The target, an isochorismatase-like domain-containing protein from Bacillus (possibly one domain of it): MKQTLLVIDAQQALIDGSHGESSPVFNKEQLIRNINLVIGKAREKDIPAVFVRDLDIAGGEGEGFQVHNGIEVPEDAVTFNKTATNSFHGTGLLEHLRSQEIEHLVIMGCATQYALTLRSGRPQSADLMSL

The starting design, a 122-residue nanobody: QVQLVESGGGSVQPGGSLRLSCVVSGYTFDIAVTGWFRQVPGKGLEWVSGIIRIIAMPYYADSVKGRFTISQDNAKNTVYLQMNSLKPEDTAMYYCAAGKYTLRDPDAMDYWGKGTQVTVSS

A model of the two together, with the target as the first chain:
Amino acid sequence: MKQTLLVIDAQQALIDGSHGESSPVFNKEQLIRNINLVIGKAREKDIPAVFVRDLDIAGGEGEGFQVHNGIEVPEDAVTFNKTATNSFHGTGLLEHLRSQEIEHLVIMGCATQYALTLRSGRPQSADLMSL
Amino acid sequence: QVQLVESGGGSVQPGGSLRLSCVVSGYTFDIAVTGWFRQVPGKGLEWVSGIIRIIAMPYYADSVKGRFTISQDNAKNTVYLQMNSLKPEDTAMYYCAAGKYTLRDPDAMDYWGKGTQVTVSS
């Protein structure tokens, strides 16, 4: 079964907050631990990780724009950029996902966790801990 | 509570077009996929199309690829199905459905609309 882990907007300024702005993440340490747990499980199973960064976070540059430094980003991970409008068209992400013929997609972000079955049949698991 | 209300069904001749709308109301954070199923009386549900909400990634059954387009307007909480080049075999009751775990398994969808009839005939 082909699987991909997609991590959306797990960026430094969003998780930690930026100058003069509070972070919307209420428990950032737990969020980072959860993301790293799933990345670790994906690595054990040779499941590729794909990251998406929002160009509107930290003005699309600098340390605040990068994926949070506490996240253990795999060296072979692929990264795409998008705008805050959640328009993923034209970013290359959708073409990448289609090219991999994915049957199961795990999506994580600051407020989002899904495990989706994309082919016919029942989901293998709704719990990210079973990745 | 989540409610799905379909509209836009009707009668057209072969080769015609219709646009279905599904307005989603209520608490929607549990919804990962919104999609369309259709049913001819006495037959099972057939998956038509679905969209992964957070990345707006569309998917289609082979029978409708190139003719149907699914899209969403998040400002209006609405999912659309543009149906072009309609054929008599597209005649069915069309249902909007939404769920958290699957793109195309009707038994795993959490919410359903009441349906809108599409009839394609000479």

The site has a greasy side and a more polar one. On the greasy side, the target's strand residues L6, I8 and I107 lie with F88 from a loop and L94 and L97 from a helix, with R98 on that same helix. The other side follows the target's strand from Y114 through L116 and T117 into a loop running from L118 to P123.

All three nanobody CDRs take part, and I number them sequentially along the chain, with no antibody scheme. In CDR1, the backbone of F29 hydrogen-bonds to the target's Y114, while A32 and V33 rest against its L116. CDR2 presents I52, I54, I55 and M57 to the hydrophobic surface. In CDR3, Y101 and L103 pair their backbones with that of the target's T117, and R104 and D105 lie along the loop beyond it.

Every structure and every effect on binding here is a prediction, not a measurement, and may be mistaken. Each round is made from, and compared with, the best design so far, which I call the working design.

The first round combines I54H with L103N, and the pair is predicted to impair binding severely. The binder's I54 had been lying against the target's I8 and I107, while its L103 covered the target's L118 and bonded to the backbone of T117. The variant has no reliable placement on the target, so there are no new contacts to read. Both mutations put a polar group where hydrocarbon met hydrocarbon, a plausible cost, but I cannot divide the blame between them. The starting design remains the working design.

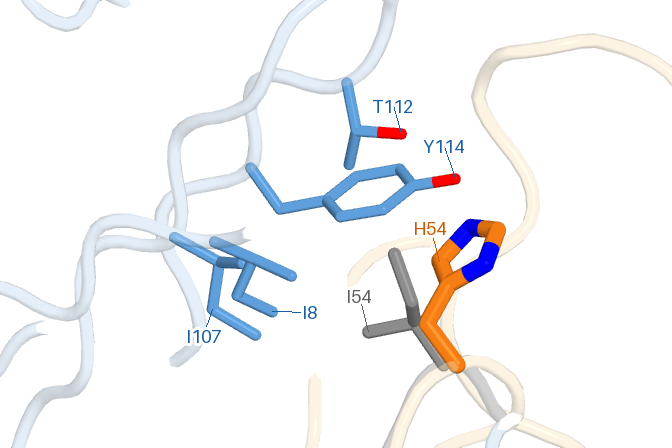
I54H, overlaid on the earlier design's pose near the target's I8, I107, T112 and Y114, with the old side chain gray, the new one orange and target residues blue. The close-ups each come from a single predicted structure, whose polar contacts are dashed; the text follows the consensus of the predictions, so the two can differ.

Next come M57L and Y101F, together predicted to be highly damaging. Both look conservative on paper. The binder's M57 spans L94, L97 and R98 on the target's helix, and leucine offers a shorter, branched chain in its place. Its Y101 bonds to the target's T117 through the backbone and leans on P123, and phenylalanine removes only the hydroxyl. With the new pose uncertain, the contacts do not say which change matters, and neither is kept.

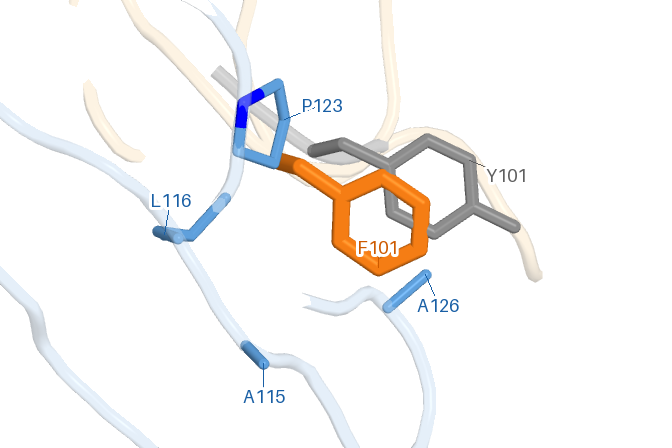
Y101F, overlaid on the earlier design's pose, with the target's A115, L116, P123 and A126.

A56S, in CDR2, is predicted to be tolerated, with essentially no change in binding. The alanine only grazes the target's H89 and L94, and the serine does the same while also brushing N86. This looks like a rim position, with room for a hydroxyl but no firm partner for it. The working design keeps its alanine.

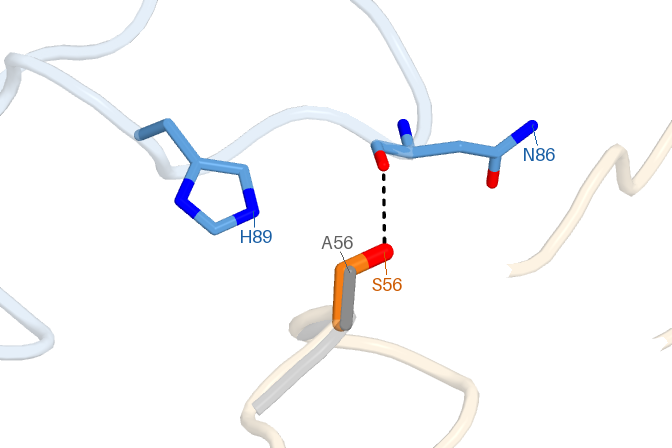
A56S beside the target's N86 and H89.

The following round pairs M57R with D105T and is predicted to impair binding greatly, leaving no dependable model of the complex. Arginine brings a positive charge to where the binder's methionine touched the target's L94, L97 and R98, so it may suit neither the leucines nor the like-charged arginine. Threonine, meanwhile, removes the carboxylate from the binder residue resting on the target's G121. Either could be responsible, and both are dropped.

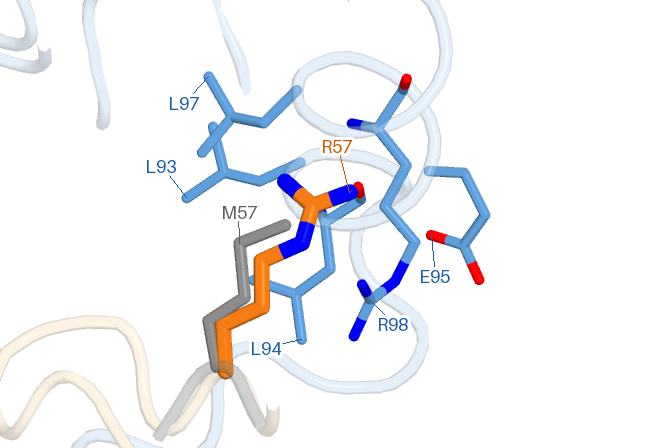
M57R, overlaid on the earlier design's pose, with the target's L93, L94, E95, L97 and R98.

On its own, I55E is predicted to be very damaging. The binder's I55 sits among the target's L6, F88 and L94, none of which has a side chain able to compensate a charge. The glutamate variant cannot be placed with confidence, but the likely explanation is that a carboxylate would have to give up its water to enter a wholly nonpolar cluster. Isoleucine stays.

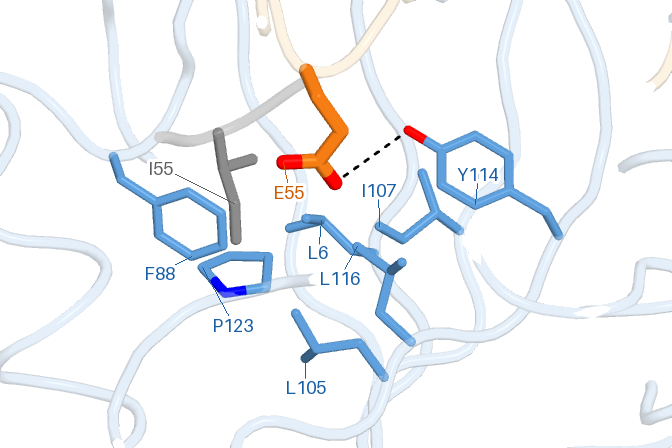
I55E among the target's L6, F88, L105, I107, Y114, L116 and P123.

Making I54F and D107S together is predicted to impair binding by a wide margin, and the pose becomes unreliable. The binder's D107, in CDR3, has no steady contact with the target, whereas its I54 fits against the target's I8 and I107. That makes the phenylalanine my first suspect, since a flat ring may fit poorly where a compact aliphatic group sat. Still, the aspartate could be helping to shape CDR3, so the case is not settled. Neither mutation goes forward.

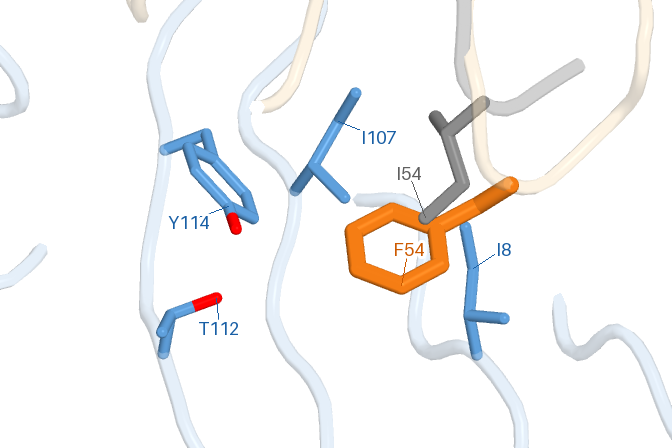
I54F with the target's I8, I107, T112 and Y114.

R53Y with T102R is predicted to be strongly damaging. Neither original residue does much directly: the binder's R53 just reaches the target's Y114, and its T102 skims L116, T117, G121 and P123. Such light contacts do not explain the result, and the variant offers no trustworthy pose. Perhaps a long arginine crowds the target's loop, or the change at 53 disturbs CDR2. The working design is unchanged.

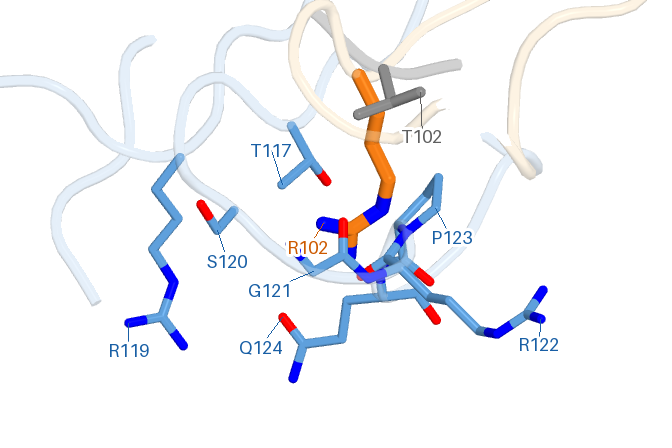
T102R, overlaid on the earlier design's pose, with the target's T117 and R119 through Q124.

The single mutation I52F is predicted to impair binding sharply. The binder's I52 meets the target's L116, which A32 and V33 of CDR1 also touch, and with phenylalanine there the binder no longer settles convincingly on the site. Since the side chain is still hydrophobic, I infer that this shared space is sensitive to size and shape. The mutation is discarded.

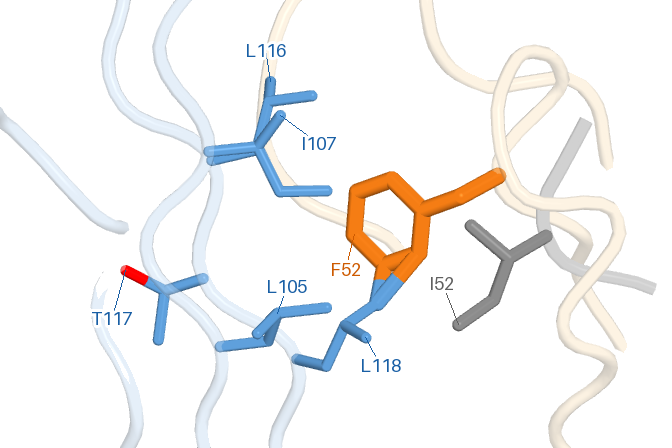
I52F near the target's L105, I107, L116, T117 and L118.

For P58Y, the substitution is predicted to be heavily damaging. The binder's P58 makes a backbone hydrogen bond to the target's R98, something a tyrosine could in principle also do, so the old contact does not account for the loss. No credible new pose emerges. The bulky ring may be awkward at this end of CDR2, and the working design retains proline.

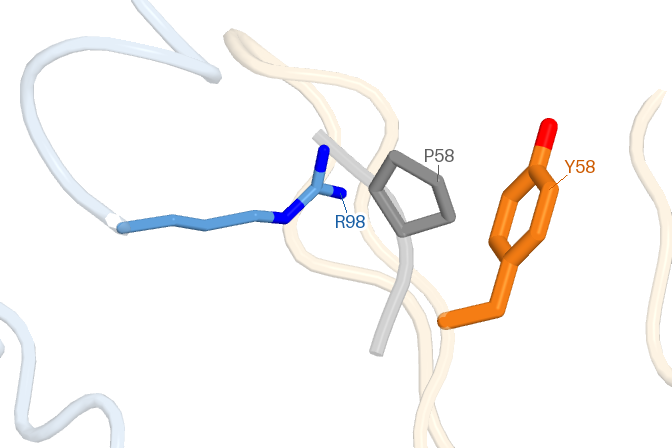
P58Y next to the target's R98.

I52M is predicted to impair binding drastically. Methionine is close to isoleucine in volume and is flexible, yet the contact with the target's L116 gives way to an uncertain pose, as it did with phenylalanine. Both replacements reach farther and lack a branch at the beta carbon, which suggests that the compact shape of isoleucine is what fits here. It stays in place.

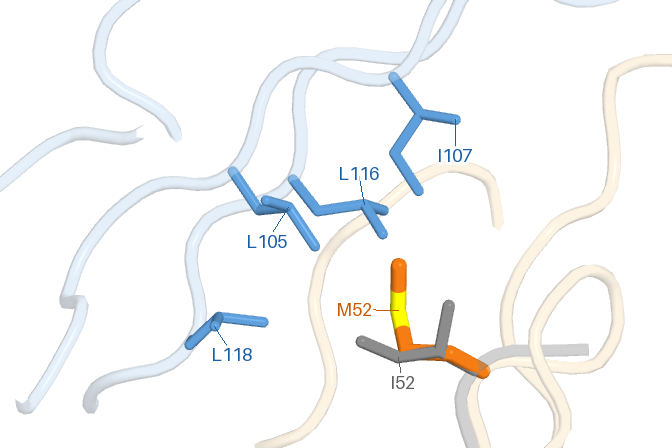
I52M, overlaid on the earlier design's pose, with the target's L105, I107, L116 and L118.

T102G is predicted to be tolerated, leaving binding about where it was. The binder's threonine lightly touches the target's L116, T117, G121 and P123, and glycine retains only the faint contacts with L116 and T117. Although its neighbors on both sides bond to the target's backbone, this side chain appears dispensable. Removing it gains nothing either, so the change is not adopted.

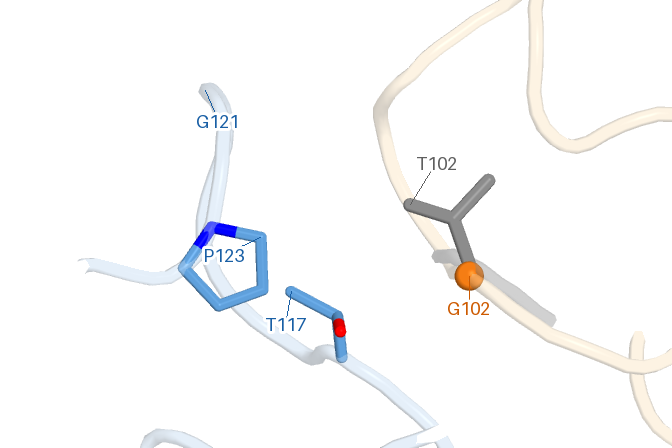
T102G with the target's T117, G121 and P123.

With L103V, the shorter side chain is predicted to be severely damaging. The binder's L103 does two jobs, bonding to the target's T117 through its backbone and covering L118 with its side chain. Valine could still supply the backbone bond, but the modelled complex loses its definition. My reading is that leucine's reach and shape hold it against the target's L118, which may in turn steady the backbone pairing. Leucine is retained.

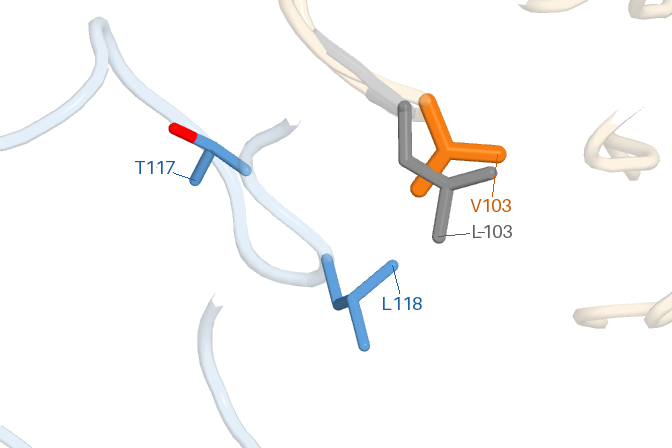
L103V beside the target's T117 and L118.

At the same position, L103H is predicted to impair binding markedly, again without a reliable pose. Histidine has the length that valine lacks, but it presents a flat, polar ring to the target's L118. Taken together, the two single mutations suggest that this spot needs both aliphatic character and the right dimensions. The working design is still the starting one.

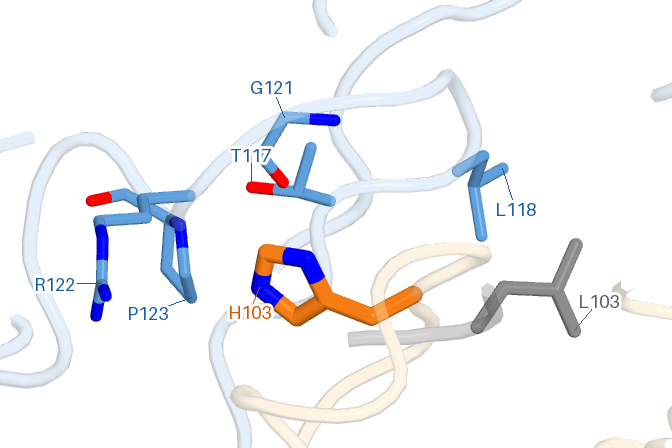
L103H, overlaid on the earlier design's pose, with the target's T117, L118, G121, R122 and P123.

D105E is predicted to improve binding. The binder's aspartate simply rests against the target's G121, while the glutamate keeps that contact and adds a hydrogen bond to the G121 backbone. Glycine has no side chain, so its main chain is easy to approach, and the extra methylene probably brings the carboxylate within bonding distance. The charge is the same, which points to reach as the useful difference. This variant becomes the working design.

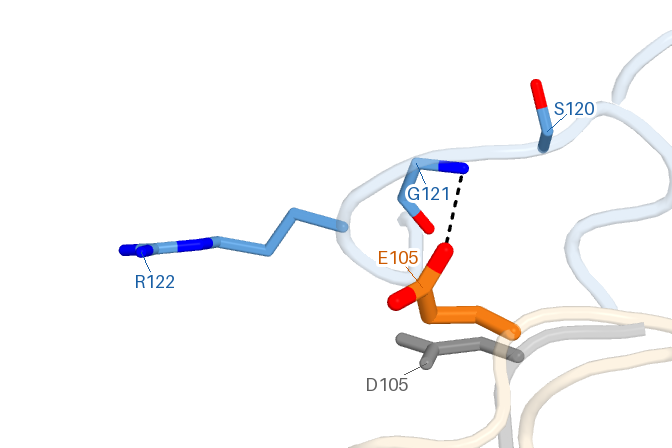
D105E with the target's S120, G121 and R122.

On that background, M57L alone is predicted to be deeply damaging. The binder's methionine had been lying across the target's L94, L97 and R98, and the leucine variant has no well-defined position. So this mutation can do the harm without Y101F, its earlier partner, whose own effect remains unknown. A long, unbranched, uncharged chain probably follows the helix surface in a way leucine cannot. Methionine stays.

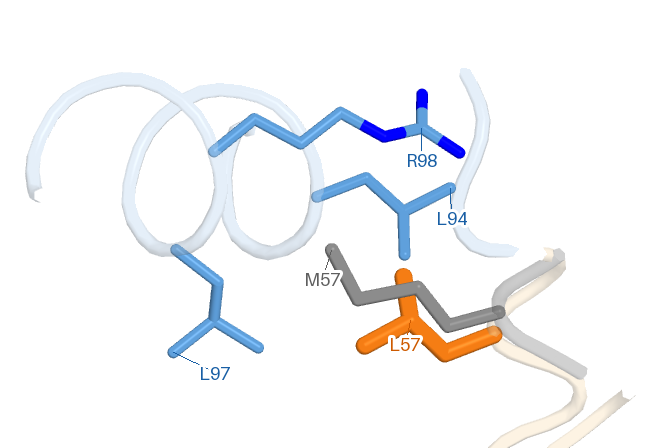
M57L against the target's L94, L97 and R98.

The combination of Y101G and L103P is predicted to impair binding profoundly. These are the binder residues that pair with the backbone of the target's T117. Glycine removes the ring at 101 and loosens the chain, while proline gives up both the amide hydrogen and the leucine side chain that covered the target's L118. A breakdown of the pairing would be a natural explanation, though the pose is too uncertain to show it and the two effects cannot be separated. Both are rejected.

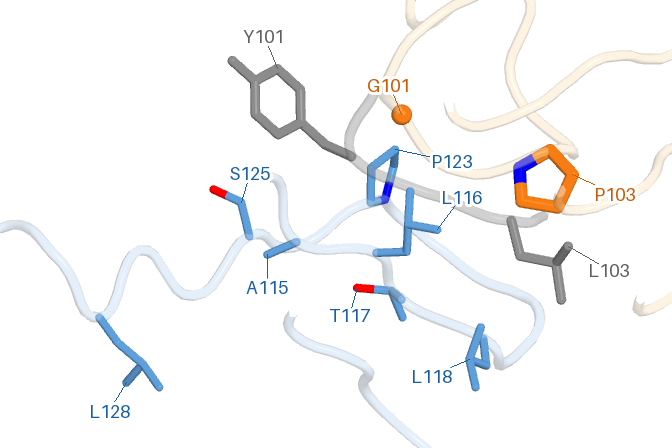
Y101G and L103P with the target's A115 through L118, P123, S125 and L128.

I54S together with E105D is predicted to be very damaging, and the complex cannot be modelled with confidence. In the working design, the binder's I54 contacts the target's I8, I107 and T112, a surface that a small, polar serine would cover poorly. E105D restores the aspartate that lacked the hydrogen bond to the target's G121. Because the starting design held its pose with that aspartate, I suspect the serine most, though it is not tested alone. The working design keeps I54 and E105.

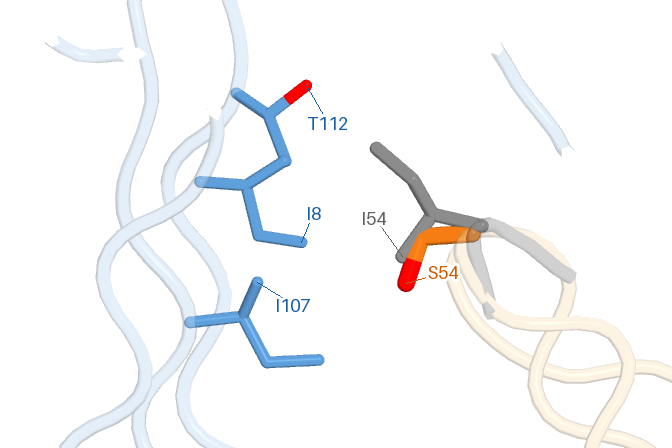
I54S, overlaid on the earlier design's pose, with the target's I8, I107 and T112.

P58D and A108M, made together, are predicted to be advantageous. The binder's D58 preserves the backbone hydrogen bond to the target's R98 and adds a salt bridge to it, so proline is not required here. In CDR3, A108 touched only the target's P123, whereas the longer methionine lies against both R122 and P123. Elsewhere, the binder's K100 loses its contact with the target's Y114. Charge pairing and broader packing are both reasonable sources of the gain, but neither mutation is isolated, so the credit belongs to the pair. Both are carried forward.

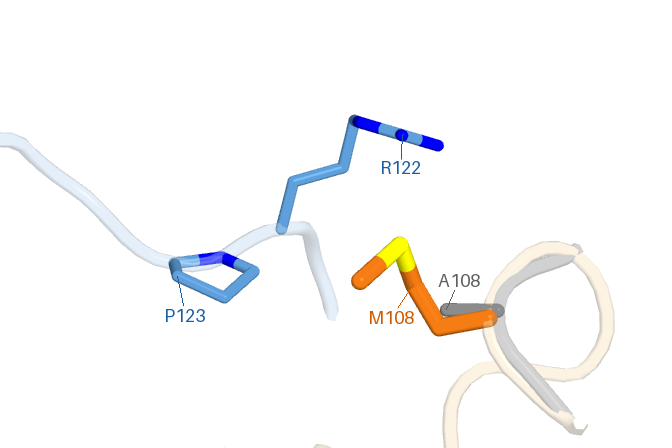
A108M beside the target's R122 and P123.

That variant is the best of the run. It carries P58D, D105E and A108M, has a confidently modelled interface, and is predicted to bind far better than the starting design.

The final design: QVQLVESGGGSVQPGGSLRLSCVVSGYTFDIAVTGWFRQVPGKGLEWVSGIIRIIAMDYYADSVKGRFTISQDNAKNTVYLQMNSLKPEDTAMYYCAAGKYTLREPDMMDYWGKGTQVTVSS

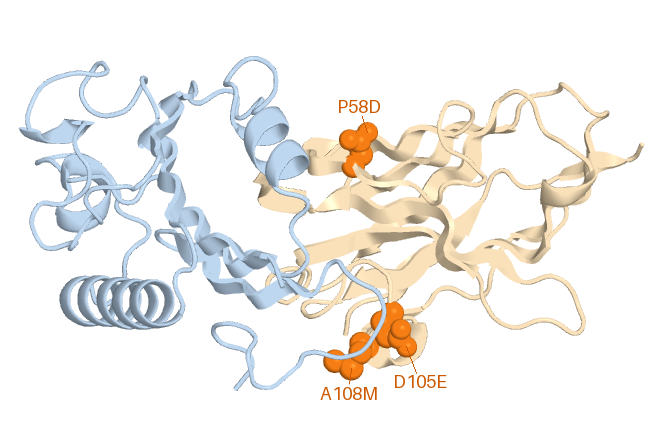
The whole final complex, with the target pale blue, the binder pale orange and the side chains that differ from the start as orange spheres.

For this target, the predictions favor a closely fitted aliphatic core. In the binder's CDR2, that means isoleucine at 52 against the target's L116, at 54 against I8, I107 and T112, and at 55 among L6, F88 and L94, with methionine at 57 along the helix. In CDR3, they favor keeping the backbones of Y101 and L103 paired with the target's T117, with leucine covering L118. The binder's F29, A32, V33 and R53 complete the contact around the target's Y114 and L116, and its R104 lines the loop from L118 to S120, though none of these is tested singly.

The predicted gains lie around that core: a glutamate at binder position 105, long enough to reach the backbone of the target's G121, and, as a pair, an aspartate at 58 facing R98 and a methionine at 108 over R122 and P123. Binder positions 56 and 102 accept the small residues tried, without benefit. The predictions argue against a charge at 55, tyrosine at 58 and polar groups in the greasy core. They also warn against treating hydrophobic residues as interchangeable, since even the mild swaps I52M, M57L and L103V are each predicted to impair binding severely.